A phenylalanine, with its broad, flat ring, sat in one of the loops of the target, the tRNA threonylcarbamoyladenosine biosynthesis protein TsaE from Planctomycetota.

The target sequence was: MTTPPFGQPVAQFDAVDLPKLTQLAEAIVAHLPASCVIGLVGTLGAGKTTFVQAIARAADIDSDAVTSPTFTLLQTHQGQINLHHLDAYRVADEDEFTELGVDELFEDTEAWTLVEWADRMPRVMPPETLWICMTIADDDQQRNIGLFCDDAMIQRGVDAVVRAMDAAK

The starting design, an 85-residue helical minibinder, was: PSAEEHVRVFKKLVARDGEDGANYFLHKLVESGGARELLAEILRRAREDEEAREAIEESKEEFAEYLRRRYPEEYEVFRRFFADQ

Structure prediction before any mutation:
Amino acid sequence: MTTPPFGQPVAQFDAVDLPKLTQLAEAIVAHLPASCVIGLVGTLGAGKTTFVQAIARAADIDSDAVTSPTFTLLQTHQGQINLHHLDAYRVADEDEFTELGVDELFEDTEAWTLVEWADRMPRVMPPETLWICMTIADDDQQRNIGLFCDDAMIQRGVDAVVRAMDAAK
Amino acid sequence: PSAEEHVRVFKKLVARDGEDGANYFLHKLVESGGARELLAEILRRAREDEEAREAIEESKEEFAEYLRRRYPEEYEVFRRFFADQ
Repeated sequence: MTTPPFGQPVAQFDAVDLPKLTQLAEAIVAHLPASCVIGLVGTLGAGKTTFVQAIARAADIDSDAVTSPTFTLLQTHQGQINLHHLDAYRVADEDEFTELGVDELFEDTEAWTLVEWADRMPRVMPPETLWICMTIADDDQQRNIGLFCDDAMIQRGVDAVVRAMDAAK
Repeated sequence: PSAEEHVRVFKKLVARDGEDGANYFLHKLVESGGARELLAEILRRAREDEEAREAIEESKEEFAEYLRRRYPEEYEVFRRFFADQ
């Protein structure tokens, strides 16, 4: 089962401000596989789109072009990696989400697919999904970010992200 | 998308999620660079639906504070809209 919450995170980053979010995004781009599906979970204002912008910037994508895809449902960006960005909030059910053709996006071996509100469509998300859960910390300018996955290759990438973040301290 | 399409999405989210749906839609419309006229037109059309109007009223204070802080021109549209009711 890939449905959050699903036990303990494989990595946890607390009190994340914008500079640390940028470092985390850079580590993620550097250490995760060339094809990756990421599910972003968090309330409105938790910073999901801001995190996508940080990932896009780390991948040499013009982050000013990365906006919330709520009304378009899907946006695709090209850079160091190709990035498909989706927002599942207004999708009615998993059948409608599948009808957008997300299975083909998830199988794109040359792209990352980032889905905001992915926990609304858990059965459609592939088992190798990296789940990133964001909550607002006690300081509302900071976030607590948990990473969850069940896939061994993704886990090795996350372990490398953790080492990179520790080394940056 | 047109104002009519936006109103249709708004009503659909309100029917599904109530005030949370209204709040989400309004934040995302403004964040996507919605024009001041578009916000006013969407609010005007949405108040014709009882459920949508109620959801807007429930979201009003939180959304007004967000707008006043981040989007002052849109705040004036939002405030005048309710003052004219």

Every structure and binding change described here was a computational prediction, not an observation. Each design was made from, and compared with, the best sequence up to that point, called the parent sequence.

Carrying Arg16 to Glu, Asp17 to Val, Tyr24 to Met and His27 to Ile, the modelled complex appeared less stable than that of the parent sequence. The first two edits lay in the binder's helix 1 and the others in helix 2. Neither sequence could be placed reliably on the target, so no contacts explained the decline. The edits were dropped.

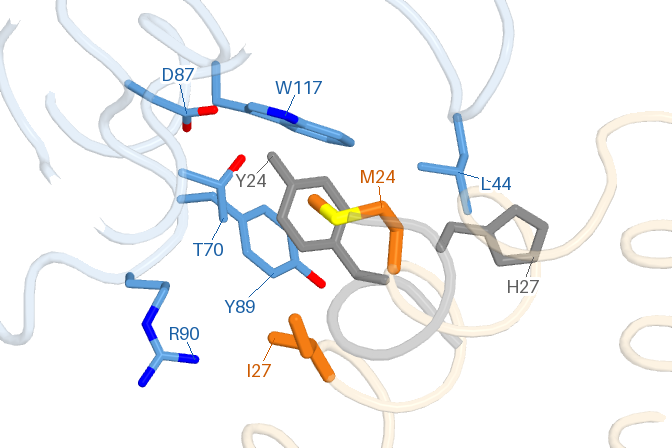
Tyr24 to Met and His27 to Ile, with old side chains in gray, new ones in orange, and target residues including Leu44, Tyr89 and Trp117 in blue. Here and below, any dashes link polar atoms that lie close in one sampled model; the discussion ignores those that don't recur across predictions.

Per the model, binding after Arg16 to Leu, Asp17 to Tyr, Tyr24 to Leu and Phe25 to Leu moved downward from the parent sequence. This design removed two charges from helix 1 and two rings from helix 2. Its position on the target was again uncertain, leaving the cause unknown, and the starting sequence was retained.

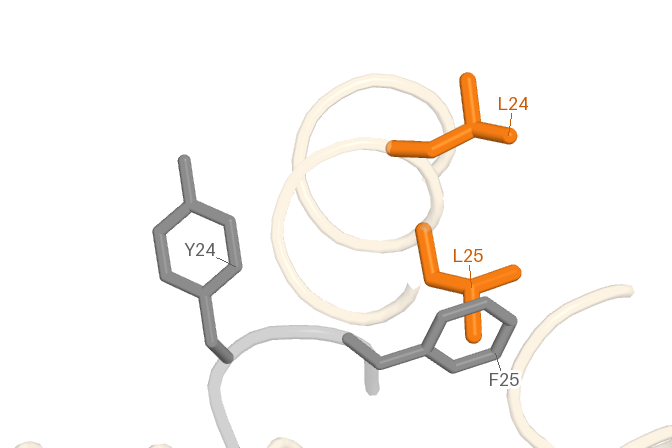
Tyr24 to Leu and Phe25 to Leu, with the old binder laid onto the new pose and no target residue near enough to draw.

With Pro1 to Met in place, the target was predicted to be engaged better than by the parent sequence. The binder now took up a well-defined position, with Met1, in its N-terminal loop, resting against the target's Phe71. Methionine's long, flexible, nonpolar side chain suits an aromatic face and may have helped seat the binder. The edit was carried forward.

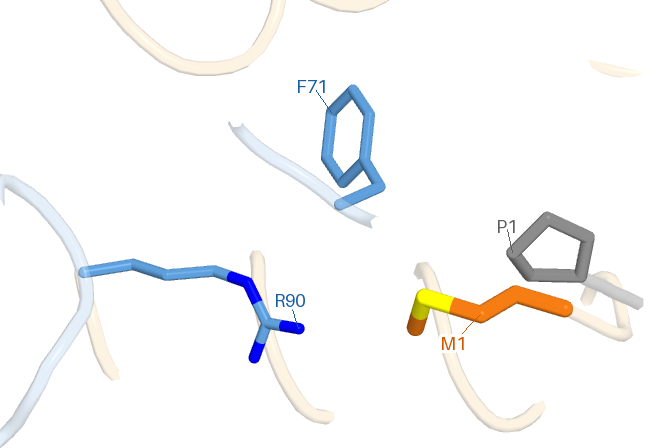
Pro1 to Met, with target Phe71 and Arg90.

Applied to this binder, Tyr24 to Gln was predicted to be severely detrimental to binding. In the parent sequence, this helix 2 tyrosine nestled among the target's Leu44, Thr70, Tyr89 and Trp117 and hydrogen-bonded to Thr70, Asp87 and Trp117. With glutamine, no reliable complex emerged. Glutamine can form hydrogen bonds, but it probably could not replace the ring in so hydrophobic a pocket. Tyr24 stayed.

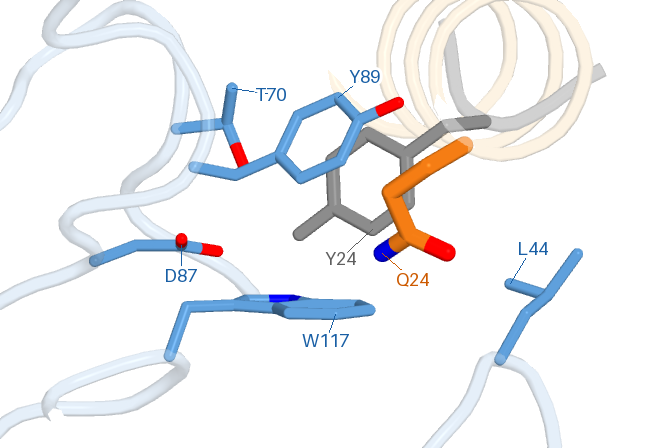
Tyr24 to Gln, with target Leu44, Thr70, Asp87, Tyr89 and Trp117.

Carrying Leu13 to Gly, Ala22 to Leu, His27 to Arg and Lys28 to Asp, the computed complex appeared far less stable than that of the parent sequence. Leu13, in helix 1, had lain against the target's Tyr89 and Arg90. In helix 2, His27 had met target Leu44, Lys28 had stretched along target Ser68, Thr70 and Phe71, and Ala22 had made no lasting contact. The new design had no dependable placement and was discarded. Glycine removes packing surface and weakens helices, and aspartate lacks lysine's reach, but no single edit could be blamed.

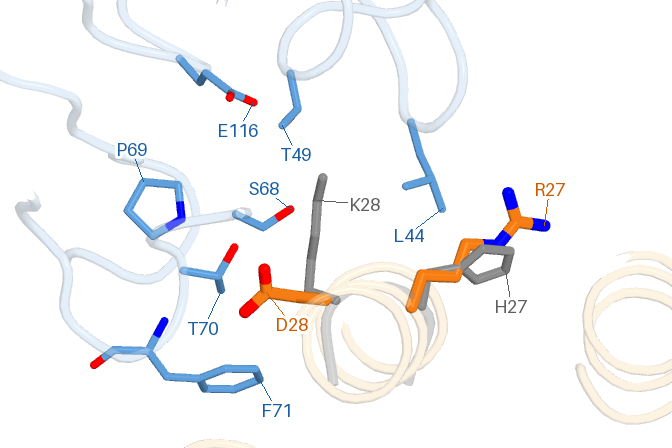
Lys28 to Asp and His27 to Arg, laid onto the parent sequence's pose, with target residues including Leu44, Ser68, Thr70 and Phe71.

After Gly21 to Lys, modelled binding fell far below that of the parent sequence. Gly21, in helix 2, had only grazed the target's Tyr89, and with lysine the binder's position became uncertain. A glycine with little contact can still matter by leaving room, and a long, charged side chain probably did not fit here. Glycine was kept.

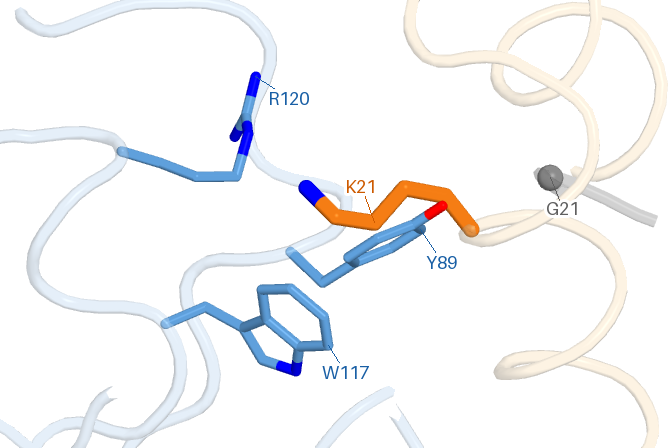
Gly21 to Lys, laid onto the parent sequence's pose, with target Tyr89, Trp117 and Arg120.

With Glu31 to His in place, the target was engaged worse in the model than by the parent sequence. Neither side chain at this helix 2 position touched the target consistently, so the contacts did not explain the loss. The edit was not kept.

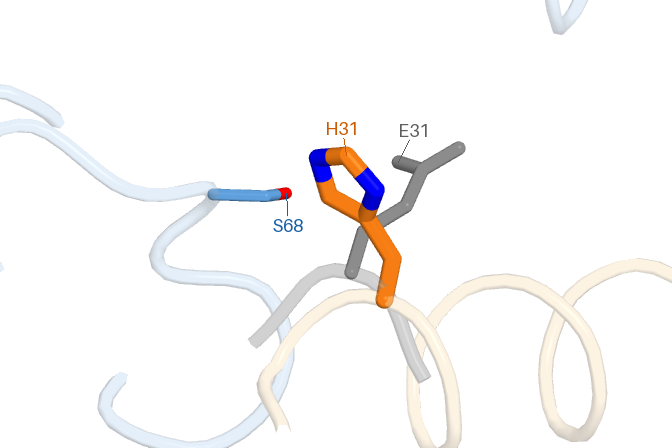
Glu31 to His, with target Ser68.

The edit Arg16 to His was predicted to be highly detrimental to binding. From helix 1, Arg16 had hydrogen-bonded to the backbone of the target's Tyr89 and Val91, despite the like charge of target Arg120 nearby. The histidine design found no convincing fit. Its shorter side chain probably could not reach that backbone, a loss that seemed to outweigh any relief from repulsion. Arg16 remained.

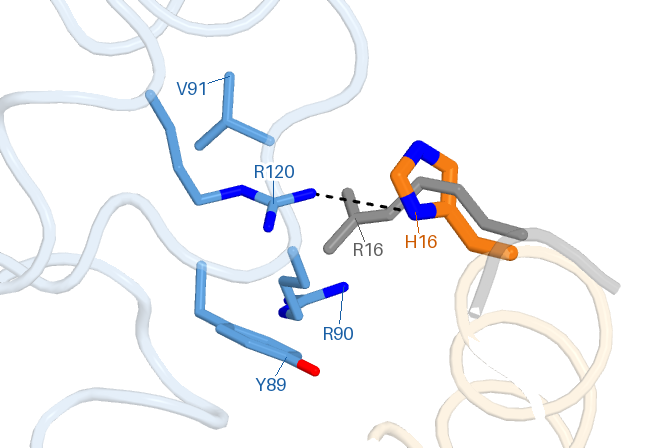
Arg16 to His, with target Tyr89, Arg90, Val91 and Arg120.

Carrying Glu31 to Arg, the predicted complex appeared much less stable than that of the parent sequence. The binder lost its defined position, although Glu31 had held no steady contact. Since removing the negative charge with histidine had hurt and reversing it hurt more, longer-range electrostatics might have been involved. Glu31 was retained.

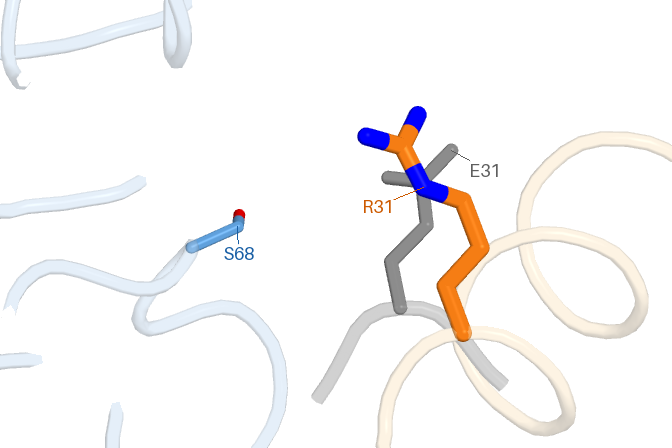
Glu31 to Arg, with target Ser68.

Per the model, binding after Leu29 to Phe moved neither clearly up nor down from the parent sequence. Both side chains reached from helix 2 to the target's Phe71, suggesting that either hydrophobic shape could serve. Elsewhere, binder Arg16 lost its hydrogen bond to the backbone of target Val91, and binder Tyr24 lost its bond to target Thr70, perhaps offsetting any gain from the ring. Leu29 stayed.

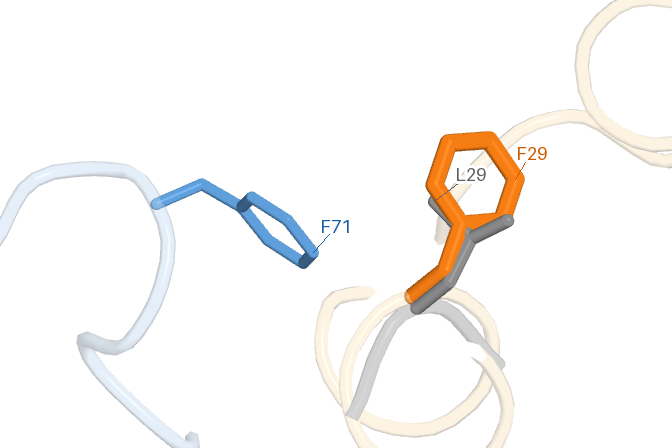
Leu29 to Phe, with target Phe71.

With Met1 to Pro, Ser2 to Thr, Arg8 to Glu and Ser59 to Asn in place, the target was expected to be engaged worse than by the parent sequence. The restored proline still met the target's Phe71 and also reached its Thr72, while binder Val9 gained contact with Phe71. Positions 2, 8 and 59, in the terminal loop, helix 1 and helix 4, had no regular target partner before or after. The contacts did not account for the decline, though they showed that a defined complex was possible without Met1. The design was set aside.

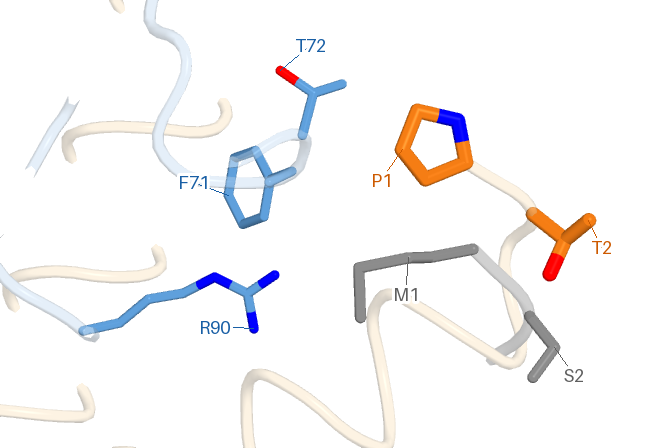
Met1 to Pro and Ser2 to Thr, with target Phe71, Thr72 and Arg90.

Applied together, His6 to Arg, Arg16 to Asn, Asp20 to Ala and Lys28 to Leu were predicted to be very harmful to binding. In the parent sequence, His6 and Lys28 had both bordered target Phe71, Arg16 had bonded to the target's backbone, and Asp20 had brushed target Tyr89. The design could not be positioned with confidence and was dropped. Shortening Arg16 was a plausible cause, given the histidine result, but the other edits could have contributed.

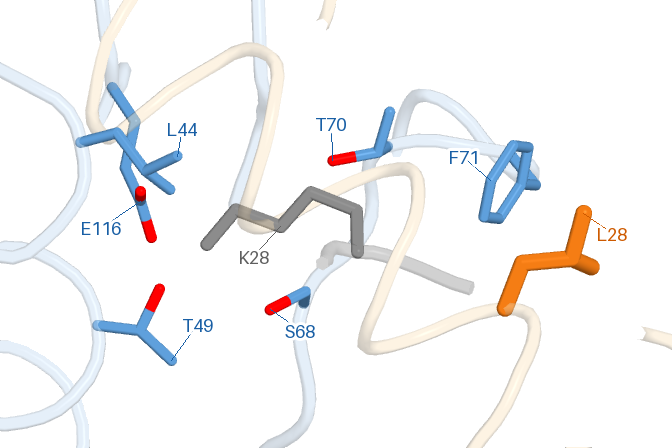
Lys28 to Leu, laid onto the parent sequence's pose, with target residues including Ser68, Thr70 and Phe71.

Carrying Ser32 to Gln, the modelled complex appeared more stable than that of the parent sequence. Serine at this helix 2 position had made no lasting contact, whereas glutamine lay against the target's Phe71. Its extra length probably let its methylene groups and flat amide cover more of the ring. The gain came even though binder Tyr24 lost its hydrogen bond to target Thr70, suggesting that this bond was dispensable. Gln32 joined Met1 in the parent sequence.

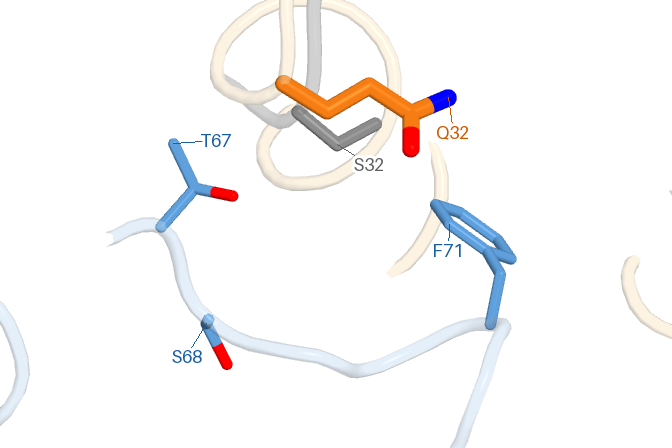
Ser32 to Gln, with target Thr67, Ser68 and Phe71.

After Arg16 to Asn, Asp17 to Met, Tyr24 to Phe and Leu29 to Ser, computed binding moved sharply downward from the parent sequence. Arg16 had hydrogen-bonded to the backbone of target Tyr89, and Asp17 had also bonded to that residue. Tyr24 had bonded to target Asp87 and Trp117, and Leu29 had leaned on target Phe71. No trustworthy complex remained. Phenylalanine lacks tyrosine's hydroxyl and serine lacks leucine's bulk, so both polar and nonpolar contacts probably suffered, in shares that could not be separated. None of the edits was kept.

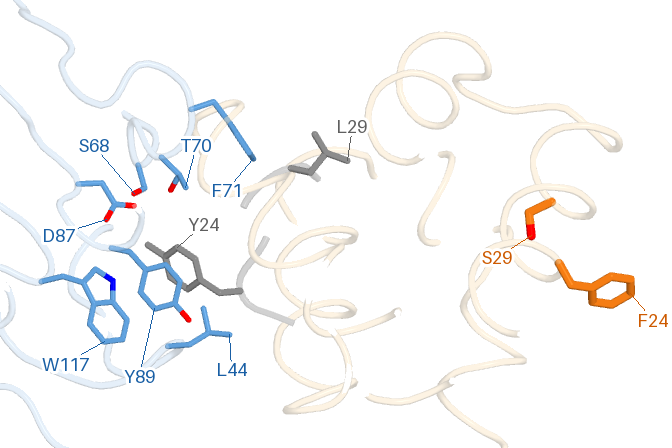
Tyr24 to Phe and Leu29 to Ser, laid onto the parent sequence's pose, with target residues including Phe71, Asp87, Tyr89 and Trp117.

With Lys60 to Arg in place, the target was predicted to be engaged about as well as by the parent sequence. The edit preserved a positive charge in helix 4, where neither residue had a steady target contact, which probably explained the indifference. Lys60 stayed.

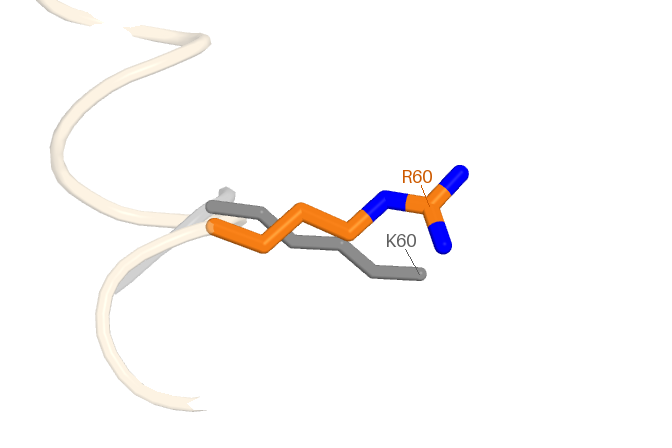
Lys60 to Arg, with no target residue near enough to draw.

Applied to this binder, Lys12 to Tyr was predicted to be beneficial for binding. The helix 1 lysine had lacked a consistent partner, but tyrosine settled against the target's Ala92, and binder Lys28 gained a hydrogen bond to target Ser68. An aromatic ring offers alanine's methyl group a firm, nonpolar surface, and it may have extended the edge of the interface. The edit was carried forward.

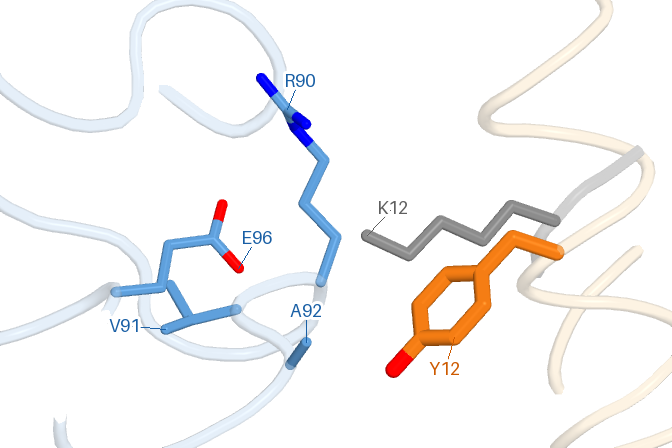
Lys12 to Tyr, with target Arg90, Val91, Ala92 and Glu96.

Carrying Asn23 to Leu, the computed complex appeared about as stable as that of the parent sequence. Both side chains only skimmed the target's Leu44 from helix 2, so the added hydrophobic surface probably had little to cover. The parent sequence was unchanged.

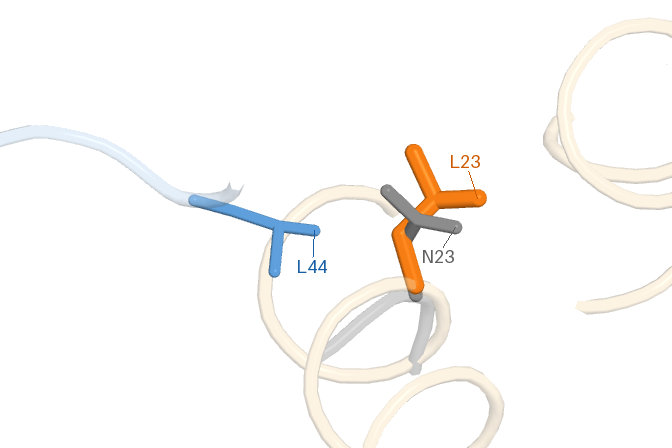
Asn23 to Leu, with target Leu44.

Per the model, binding after His6 to Phe, Val9 to Ile, Asn23 to Leu and Ala52 to Val moved upward from the parent sequence. In helix 1, Phe6 kept histidine's contact with target Phe71, while Ile9 kept valine's contact with target Arg90 and also reached Phe71. Leu23 still only skimmed target Leu44, position 52 in helix 4 stayed out of steady contact, and binder Lys28 lost its hydrogen bond to target Ser68. A more hydrophobic enclosure for Phe71 was a likely explanation, although only Asn23 to Leu had been tested alone. All four edits were kept.

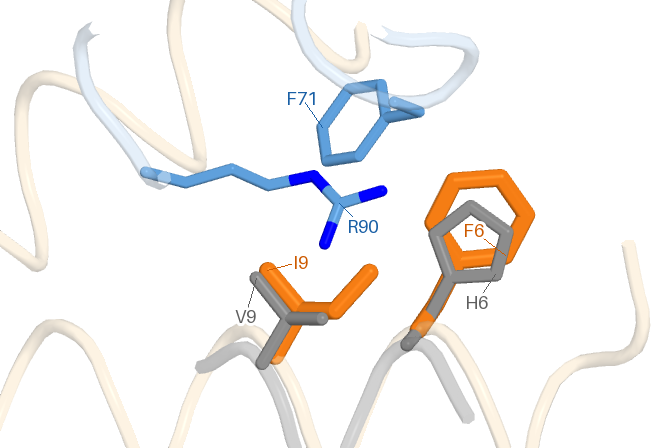
Val9 to Ile and His6 to Phe, with target Phe71 and Arg90.

That design was the best overall, and its sequence was: MSAEEFVRIFKYLVARDGEDGALYFLHKLVEQGGARELLAEILRRAREDEEVREAIEESKEEFAEYLRRRYPEEYEVFRRFFADQ

It carried Pro1 to Met, His6 to Phe, Val9 to Ile, Lys12 to Tyr, Asn23 to Leu, Ser32 to Gln and Ala52 to Val. Its interface was modelled with confidence, and its predicted binding was far better than that of the starting design.

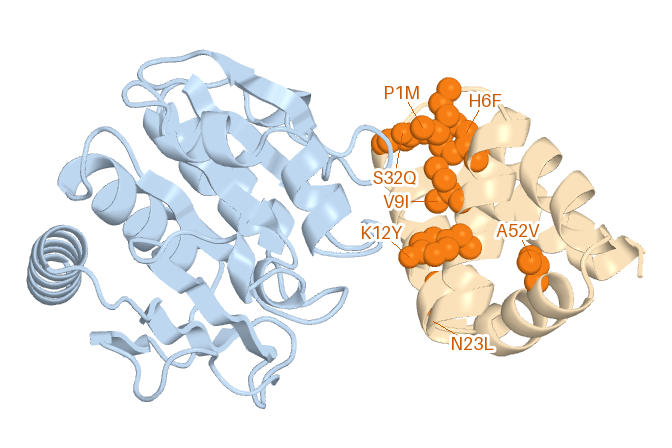
The whole final complex, with the target in pale blue, the binder in pale orange and side chains that differ from the start as orange spheres.

The predictions favored a binder whose first two helices surrounded the target's Phe71 with nonpolar surface. Binder Met1, Phe6, Ile9, Phe25 and Leu29 supplied it, helped by the long side chains of Lys28 and Gln32. They also favored tyrosine at binder position 24, with its ring among target Leu44, Thr70, Tyr89 and Trp117 and hydrogen bonds to Asp87 and Trp117, while binder His27 lay against Leu44. Along the target loop bearing Tyr89 and Arg90, the preferred binder offered a hydrophobic Leu13, an Arg16 long enough to reach the backbone, and a hydrogen-bonding Asp17. Binder Tyr12 helped too, although its contact with target Ala92 was not among those of the final interface.

Lone edits at binder positions 23 and 60 made little difference to predicted binding. What the predictions most clearly disfavored in the binder was removing the ring of Tyr24, shortening Arg16, putting a large charged residue in place of Gly21, or giving Glu31 the opposite charge.